Client: The target is a DUF4325 domain-containing protein from Gammaproteobacteria: MNTIKVYDLTGRNAISMQKGDKIYQILIENIMEKQKTILDFKDVSLFASPFFNAAIGHLLKDITIDELLIYMEPTNLNDTGKELLNLVISNALSFYSEKENKSE
The starting nanobody, which serves as the first reference, is: QVQLQESGGGLVQAGGSLRLSCAASGSISDSDVVTWYRQAPGKQREWVATMKWVDFILYASSVEGRFTLSRDNAKNTVYLQMNSLKPEDTAVYYCNLGEEGSRYWGQGTQVTVSS

This is the structural model for those sequences.
Amino acid sequence: MNTIKVYDLTGRNAISMQKGDKIYQILIENIMEKQKTILDFKDVSLFASPFFNAAIGHLLKDITIDELLIYMEPTNLNDTGKELLNLVISNALSFYSEKENKSE
Amino acid sequence: QVQLQESGGGLVQAGGSLRLSCAASGSISDSDVVTWYRQAPGKQREWVATMKWVDFILYASSVEGRFTLSRDNAKNTVYLQMNSLKPEDTAVYYCNLGEEGSRYWGQGTQVTVSS
């Protein structure tokens, strides 16, 4: 089990794709090793879709939603962050489902 | 090892409702990931809905507003309430239970929606 303090990577504002990509690299490595990662959002107050898309939405290209939720757990995420994360995951699942159907 | 058994499928008229059940042979906790998938003949398996904890619930856009996922941990059972059914919902529905290190699948239950 691994805990990442997101504030140490983003500061108060988790908004950029570059910071999201950094979290993606940690998450994908840990998921492939079947290691649970806790993303601790304490003191992170502002969120944008590019961050969550890069960090978490991108994972759904290669892993299933059940695998993601087994090995990744957000904690201390405020209500706005939860709503945005849910939207990003839903959109990613729809997007990659359409791509998979076309690539059969 | 956990065994899952789906039930509640069948034939229903368009606009009708069905409630699918997924009974587990062992305990279900709020941290377990519950997912429903479906597969229509000749198509790839499609994600339908997933939940973890009481407040993390997601639905595919094709079913949002019509389907409701819930669980009763005391009965070790998960439910998918399906309302306003359409012929496009015709598929075999599979329950998946995920915990760290293990994923379990049921055998599936057939849902057929006639026009």
Everything said here about structure or binding comes from computed models of the complex and how well their interfaces rate, not from measurements; residues are numbered sequentially along each chain.

Client: The first candidate combines T50M and L58I in CDR2 with N96K and G98M in CDR3. How does it do?

Consultant: In the reference, T50 packs against the target's I65, and L58 against its N86 and I89. N96 only grazes the target's D66, and G98 its I70. The candidate is expected to be a far weaker binder, so the reference stays. The model finds no reliable pose, so no new contacts can be read. Bulkier side chains at 50 and 98 may crowd the interface, but four swaps together leave the blame unassigned.

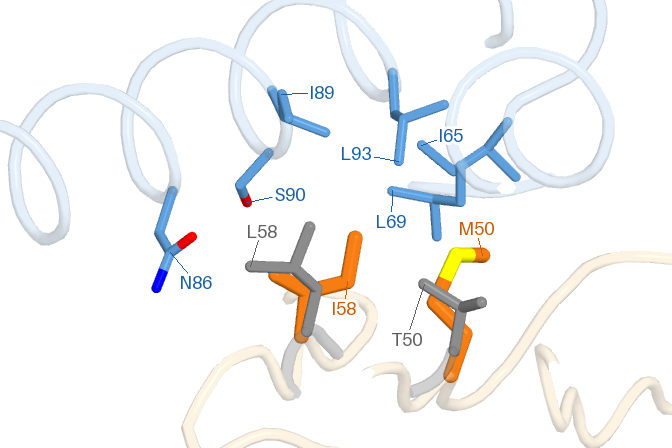
Close-up of T50M and L58I near the target's I65, L69, N86, I89, S90 and L93, with old side chains gray, new ones orange and target residues blue. In every panel, a dashed line is a polar contact in that particular model; a bond that most other predictions lack is treated as absent in the text.

Client: Next is a single swap in CDR3, E99R. What changes?

Consultant: E99 makes only slight contact with the target's I70. Predicted binding is stronger with arginine, and E99R is carried into the new reference. Yet R99 touches I70 just as lightly, so the contacts don't explain the gain.

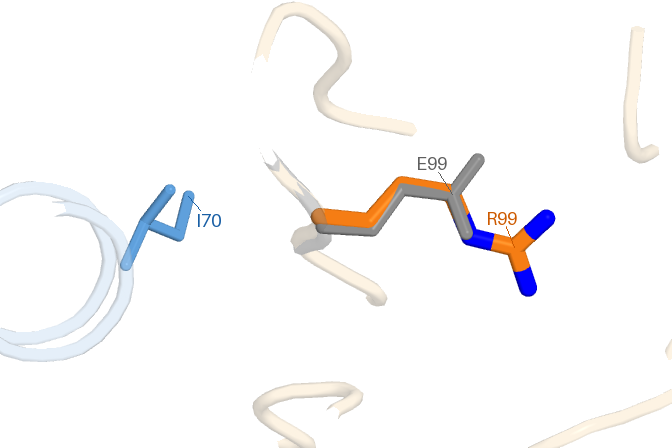
Close-up of E99R beside the target's I70.

Client: Staying in CDR3, what about G98A together with R103W?

Consultant: G98 sits lightly against the target's I70. R103 does much more: it forms salt bridges with the target's D66 and E67, hydrogen-bonds to T64, and packs on E67 and I70. Predicted affinity is far lower for the pair, and neither swap is kept. W103 still packs on D66 and E67, but tryptophan has no charge to pair with those acids, which probably hurts. The backbone hydrogen bond from the binder's G101 to the target's Y71 also disappears. A98 touches D66 and I70 only lightly.

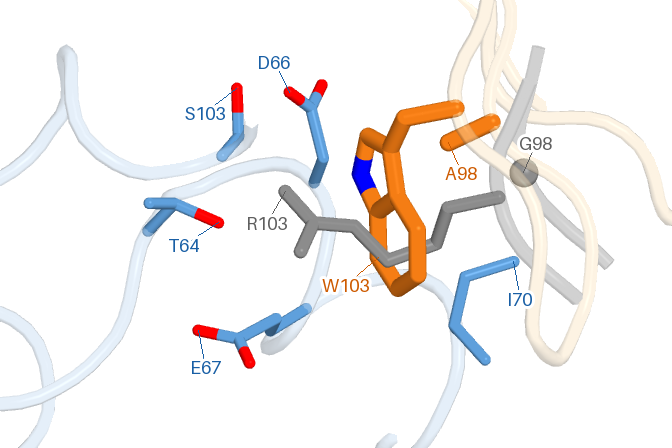
Close-up of G98A and R103W with the target's T64, D66, E67, I70 and S103.

Client: Another candidate has T50D, D55N and L58I in CDR2, plus R99K in CDR3. Does it hold up?

Consultant: T50 lies lightly against the target's I65 and L69, D55 comes near its K82, L58 packs on N86 and I89, and R99 brushes I70. By the model, this candidate is much less likely to bind, and the reference is unchanged. No dependable pose emerges to show new contacts. A negative charge at 50, facing greasy I65 and L69, is a plausible problem, though the other three swaps may share in it.

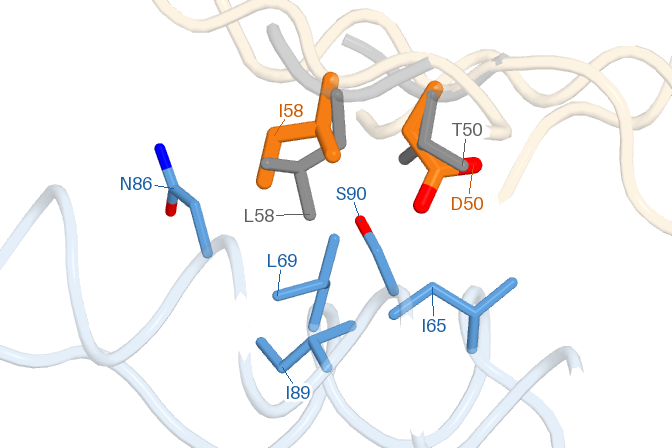
Close-up of T50D and L58I, the variant laid onto the earlier design's pose, with the target's I65, L69, N86, I89 and S90.

Client: Then comes F56Y in CDR2 with E100P in CDR3. What do they touch?

Consultant: F56 packs on the target's L69 and N86. E100 has loose contacts with K34, K36, I70 and Y71. The candidate is expected to be a stronger binder, and both swaps join the reference. Y56 keeps the packing and adds a hydrogen bond to N86, while P100 packs on I70. Tyrosine's polar group and proline's nonpolar surface seem to suit these neighbors, but the pair was not separated.

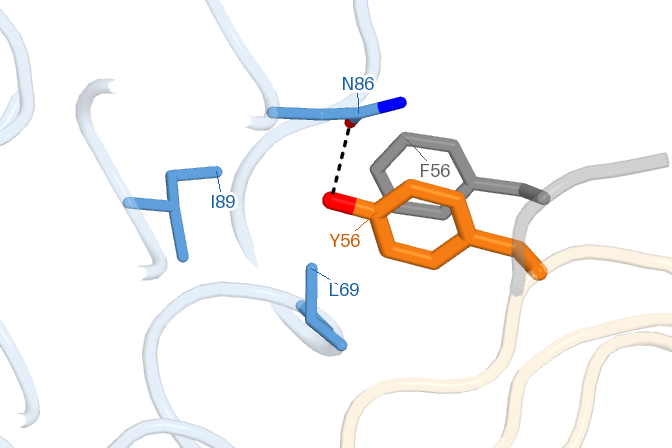
Close-up of F56Y with the target's L69, N86 and I89.

Client: What if T35H in CDR1, Y56N in CDR2, and R99S and R103Y in CDR3 go in together?

Consultant: T35 touches the target's D66 lightly, Y56 packs on L69 and N86 and hydrogen-bonds to N86, and R99 grazes I70 and Y71. R103 holds its salt bridges to D66 and E67. Predicted binding is far weaker, so none of the four is carried forward. The model offers no trustworthy pose. Losing the positive charge at 103 is a likely contributor, one of several.

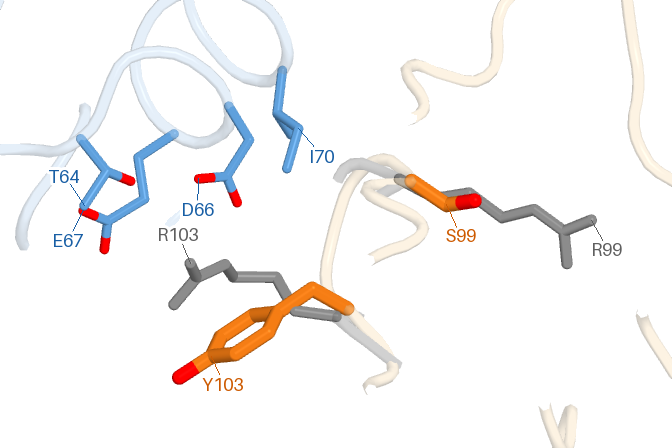
Close-up of R99S and R103Y, the variant laid onto the earlier design's pose, with the target's T64, D66, E67 and I70.

Client: K52Y, in CDR2, is a lone swap. Does an aromatic ring work there?

Consultant: K52's side chain hydrogen-bonds to the backbone of the target's L69, though its charge sits near the like-charged K36. Predicted affinity is lower with tyrosine, and K52 stays. Y52 hydrogen-bonds to the backbone of L69 and M72 and packs on L69, M72, E73 and P74, but the whole pose shifts. V33 loses its packing on D66 and I70, and T50 its packing on I65. The larger, flatter side chain may gain local contact at the expense of the rest.

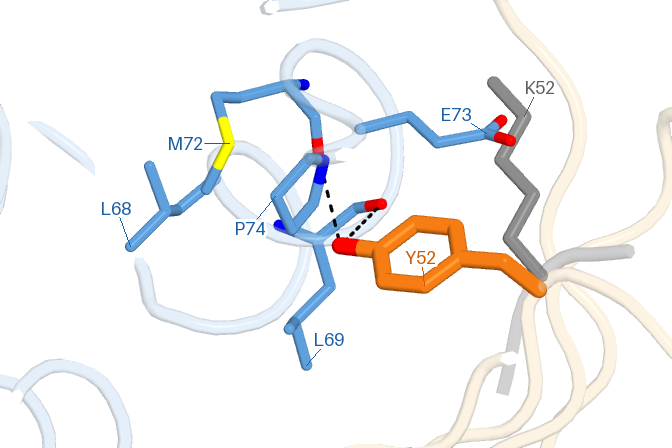
Close-up of K52Y, the old binder laid onto the new pose, with the target's L68, L69, M72, E73 and P74.

Client: And S102G, in CDR3?

Consultant: S102 has no steady contact with the target. Predicted binding is essentially unchanged, and the swap is not adopted. G102 touches nothing either, although the neighboring R103 gains a hydrogen bond to the target's T64. A site facing no target residue would plausibly tolerate such a small change.

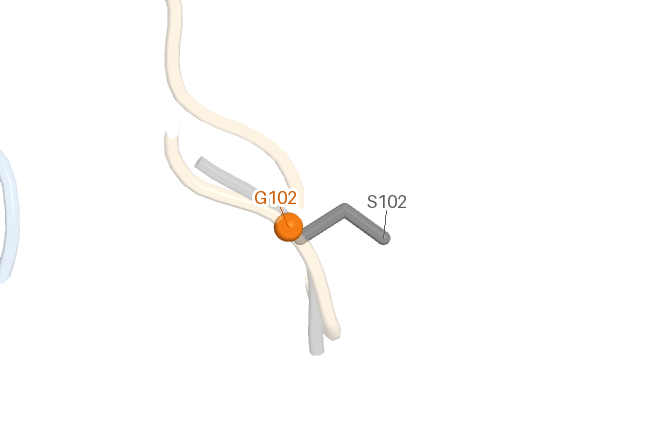
Close-up of S102G, with no target residue near enough to be drawn.

Client: Now Y56H in CDR2 and R103P in CDR3, as a pair.

Consultant: Y56 packs on the target's L69 and N86 and hydrogen-bonds to N86; R103 is salt-bridged to D66 and E67. The pair is expected to be a much weaker binder, and the reference keeps both original residues. The pose shifts, H56 packs on K82 instead, and P103 only skims D66. K52 gains packing on L69. Proline cannot replace arginine's charge, which probably matters, but the role of H56 can't be separated out.

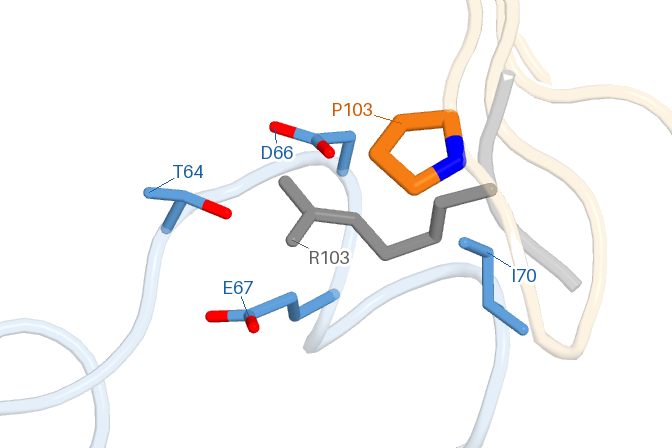
Close-up of R103P with the target's T64, D66, E67 and I70.

Client: S31E puts a negative charge in CDR1. Does it find a partner?

Consultant: S31 has no steady target contact, and neither does E31. The model rates the candidate about as likely to bind as the reference, which stays as it is. With nothing firmly touched before or after, a neutral result is unsurprising.

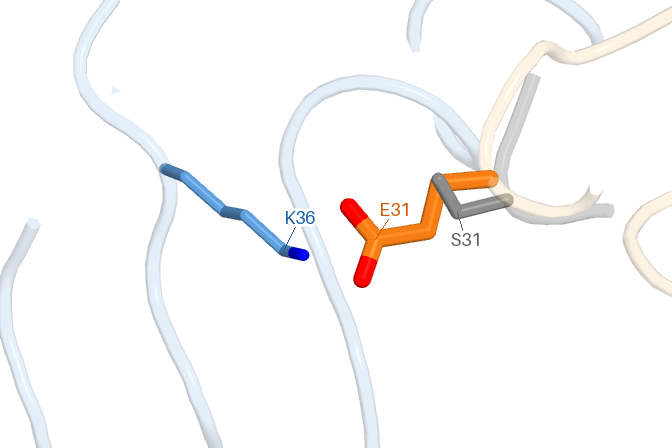
Close-up of S31E with the target's K36.

Client: T35K, also in CDR1, is another single swap. Would lysine suit a spot near an acid?

Consultant: T35 sits lightly against the target's D66. Despite the opposite charge nearby, predicted affinity is far lower with lysine, and T35 is retained. There is no reliable pose from which to read K35's contacts. Size is the likelier trouble: lysine is much longer than threonine.

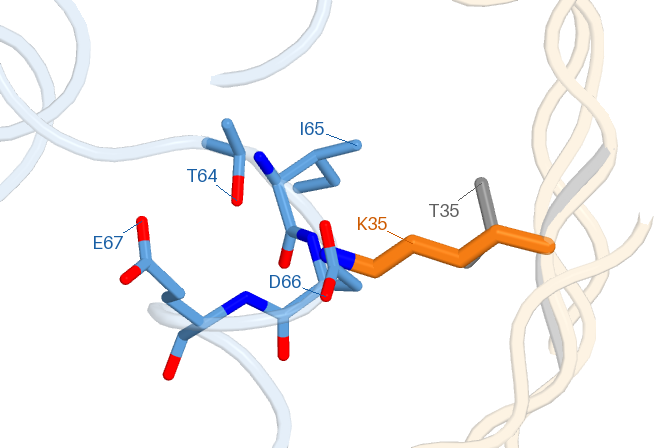
Close-up of T35K, the variant laid onto the earlier design's pose, with the target's T64, I65, D66 and E67.

Client: How about Y56H again, this time with P100F in CDR3?

Consultant: Y56 has its packing on the target's L69 and N86 and its hydrogen bond to N86, while P100 packs on I70. This candidate is much less likely to bind, by the model, and is dropped. H56 barely reaches N86, and F100 leaves I70 for K36 and Y71. N96 gains packing on D66, but V33 loses its own, and G101's backbone hydrogen bond to Y71 is gone. Phenylalanine may be too bulky where proline fits, though H56 could be equally to blame.

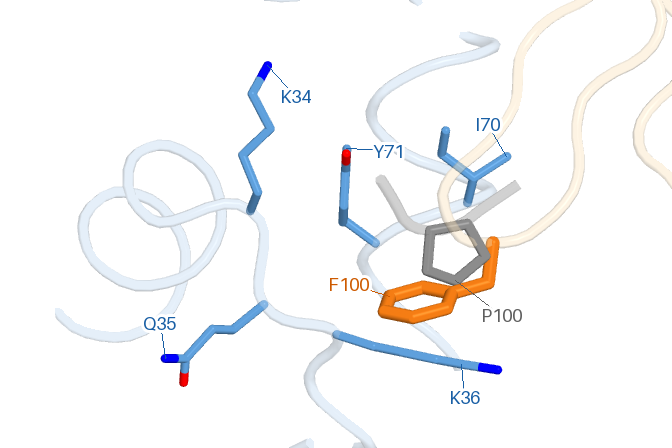
Close-up of P100F with the target's K34, Q35, K36, I70 and Y71.

Client: Back to CDR1: does T35P fare differently?

Consultant: Here again T35 has only light contact with the target's D66. Predicted binding is weaker, and threonine remains. P35 actually packs on D66, but T50 loses I65, Y56 its packing on N86, and R103 its packing on E67. Proline lacks threonine's polar hydroxyl, which may matter beside an acid.

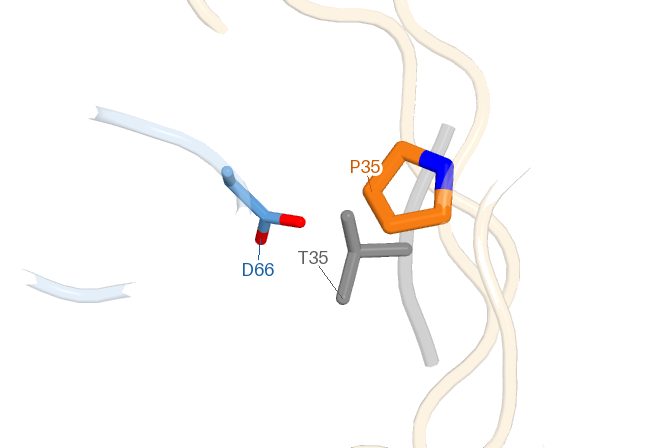
Close-up of T35P with the target's D66.

Client: The next candidate makes four swaps: Y56I in CDR2, and R99K, G101R and R103Q in CDR3.

Consultant: Y56 packs on the target's L69 and N86 and hydrogen-bonds to N86. R99 grazes I70 and Y71, G101's backbone hydrogen-bonds to Y71, and R103 pairs with D66 and E67. A far weaker binder is predicted, so the reference stands. I56 keeps only L69, and Q103 only packing on I70. R101 keeps the backbone bond to Y71 and its side chain adds one to the backbone of K34. T35 hydrogen-bonds to D66, and K52 packs on L69, but V33 loses D66. Glutamine's lack of charge at 103 is one likely cost among four swaps.

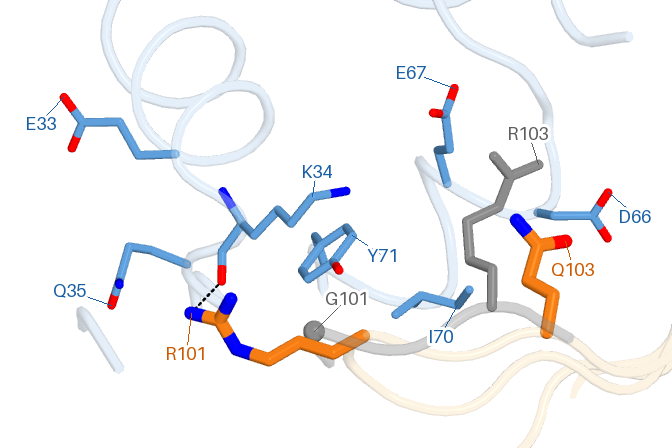
Close-up of G101R and R103Q with the target's E33, K34, Q35, D66, E67, I70 and Y71.

Client: Now S31E in CDR1, W53G and I57K in CDR2, and S102G in CDR3, all together.

Consultant: Of the four original residues, only W53 has a steady contact, packing on the target's E73. Predicted binding is much stronger, and all four swaps enter the reference. None of the new residues touches the target steadily. Elsewhere, T35 now packs on I65, W47 on S90 and R103 on T64, while V33 loses I70, W47 loses I65, and Y37 loses its hydrogen bond to D66. These mixed changes don't explain so large a gain. S31E and S102G were each neutral alone, so W53G, I57K or the combination may be responsible.

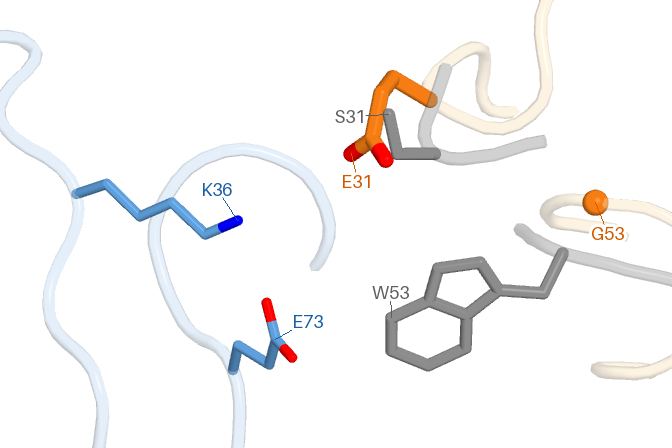
Close-up of S31E and W53G with the target's K36 and E73.

Client: With that background, does K52W do any better than K52Y did?

Consultant: K52 hydrogen-bonds to the backbone of the target's L69 and packs on it. Predicted affinity is far lower with tryptophan, and lysine stays. W52 hydrogen-bonds to the backbone of L69 and M72 and packs on L69, E73 and P74, but the pose shifts. W47 regains I65 and adds I89 but loses S90, Y37 regains its bond to D66, V33 loses D66, and T35 loses I65. As with tyrosine, a bulky aromatic probably disturbs the fit.

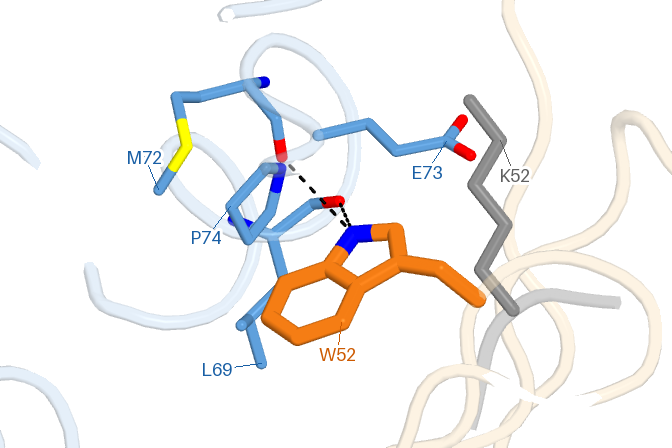
Close-up of K52W, the old binder laid onto the new pose, with the target's L69, M72, E73 and P74.

Client: And K52R in CDR2 with N96S, R99Y and R103Q in CDR3?

Consultant: K52 holds L69 as before, N96 and R99 touch the target's D66 and I70 lightly, and R103 packs on T64 and D66 and salt-bridges D66. The candidate is expected to be a far weaker binder, and the reference is unchanged. R52 hydrogen-bonds to the backbone of L69 and M72 and salt-bridges E73, but lies near like-charged K36. Q103 keeps packing and a hydrogen bond to D66, without the charge pairing. S96 and Y99 still touch lightly. E31 pairs with K36, Y37 bonds to D66 and W47 packs on I65, yet the pose shifts, V33 loses D66, and T35 and T50 lose I65. Losing the charge at 103 may contribute, but four swaps are mixed here.

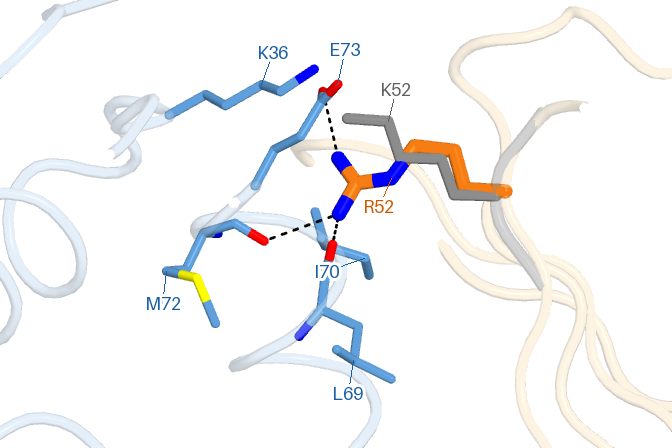
Close-up of K52R, the old binder laid onto the new pose, with the target's K36, L69, I70, M72 and E73.

Client: Which design is the overall best?

Consultant: It is the reference carrying E99R, F56Y, E100P, S31E, W53G, I57K and S102G, predicted to bind far more strongly than the start: QVQLQESGGGLVQAGGSLRLSCAASGSISDEDVVTWYRQAPGKQREWVATMKGVDYKLYASSVEGRFTLSRDNAKNTVYLQMNSLKPEDTAVYYCNLGRPGGRYWGQGTQVTVSS

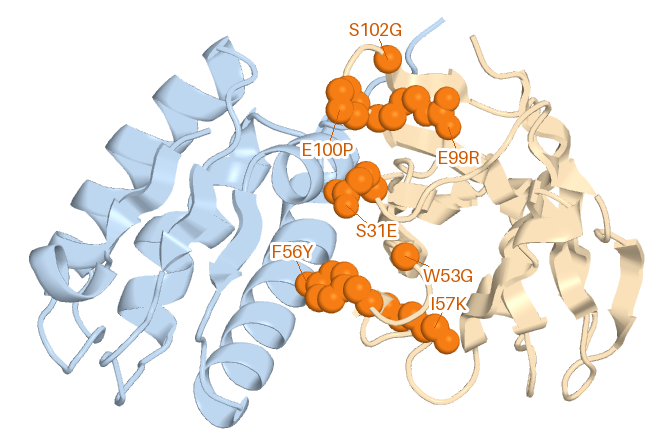
The whole complex, target pale blue and binder pale orange, with side chains that differ from the start as orange spheres.

Client: So what does this target want from a binder?

Consultant: The predictions favor an arginine at 103, facing the acidic D66. Tryptophan, tyrosine, proline and glutamine all accompany large predicted losses there, though always alongside other swaps. At 52 they favor lysine, holding the backbone of L69: tyrosine and tryptophan each do worse alone, and arginine does worse in a mixture. Position 35 calls for small, polar threonine, since lysine and proline fail singly and histidine in company.

Tyrosine looks best at 56, packing on L69 and bonding to N86, and a compact nonpolar proline at 100, against I70; that evidence comes only from combined swaps. The same caution covers keeping threonine at 50, by I65, and leucine at 58, by N86 and I89. V33 and W47 supply nonpolar packing but were never swapped. Arginine at 99 helps for reasons the contacts don't show, while 31 and 102 look tolerant. What to avoid, then, is bulky aromatics at 52, lysine or proline at 35, and giving up the positive charge at 103.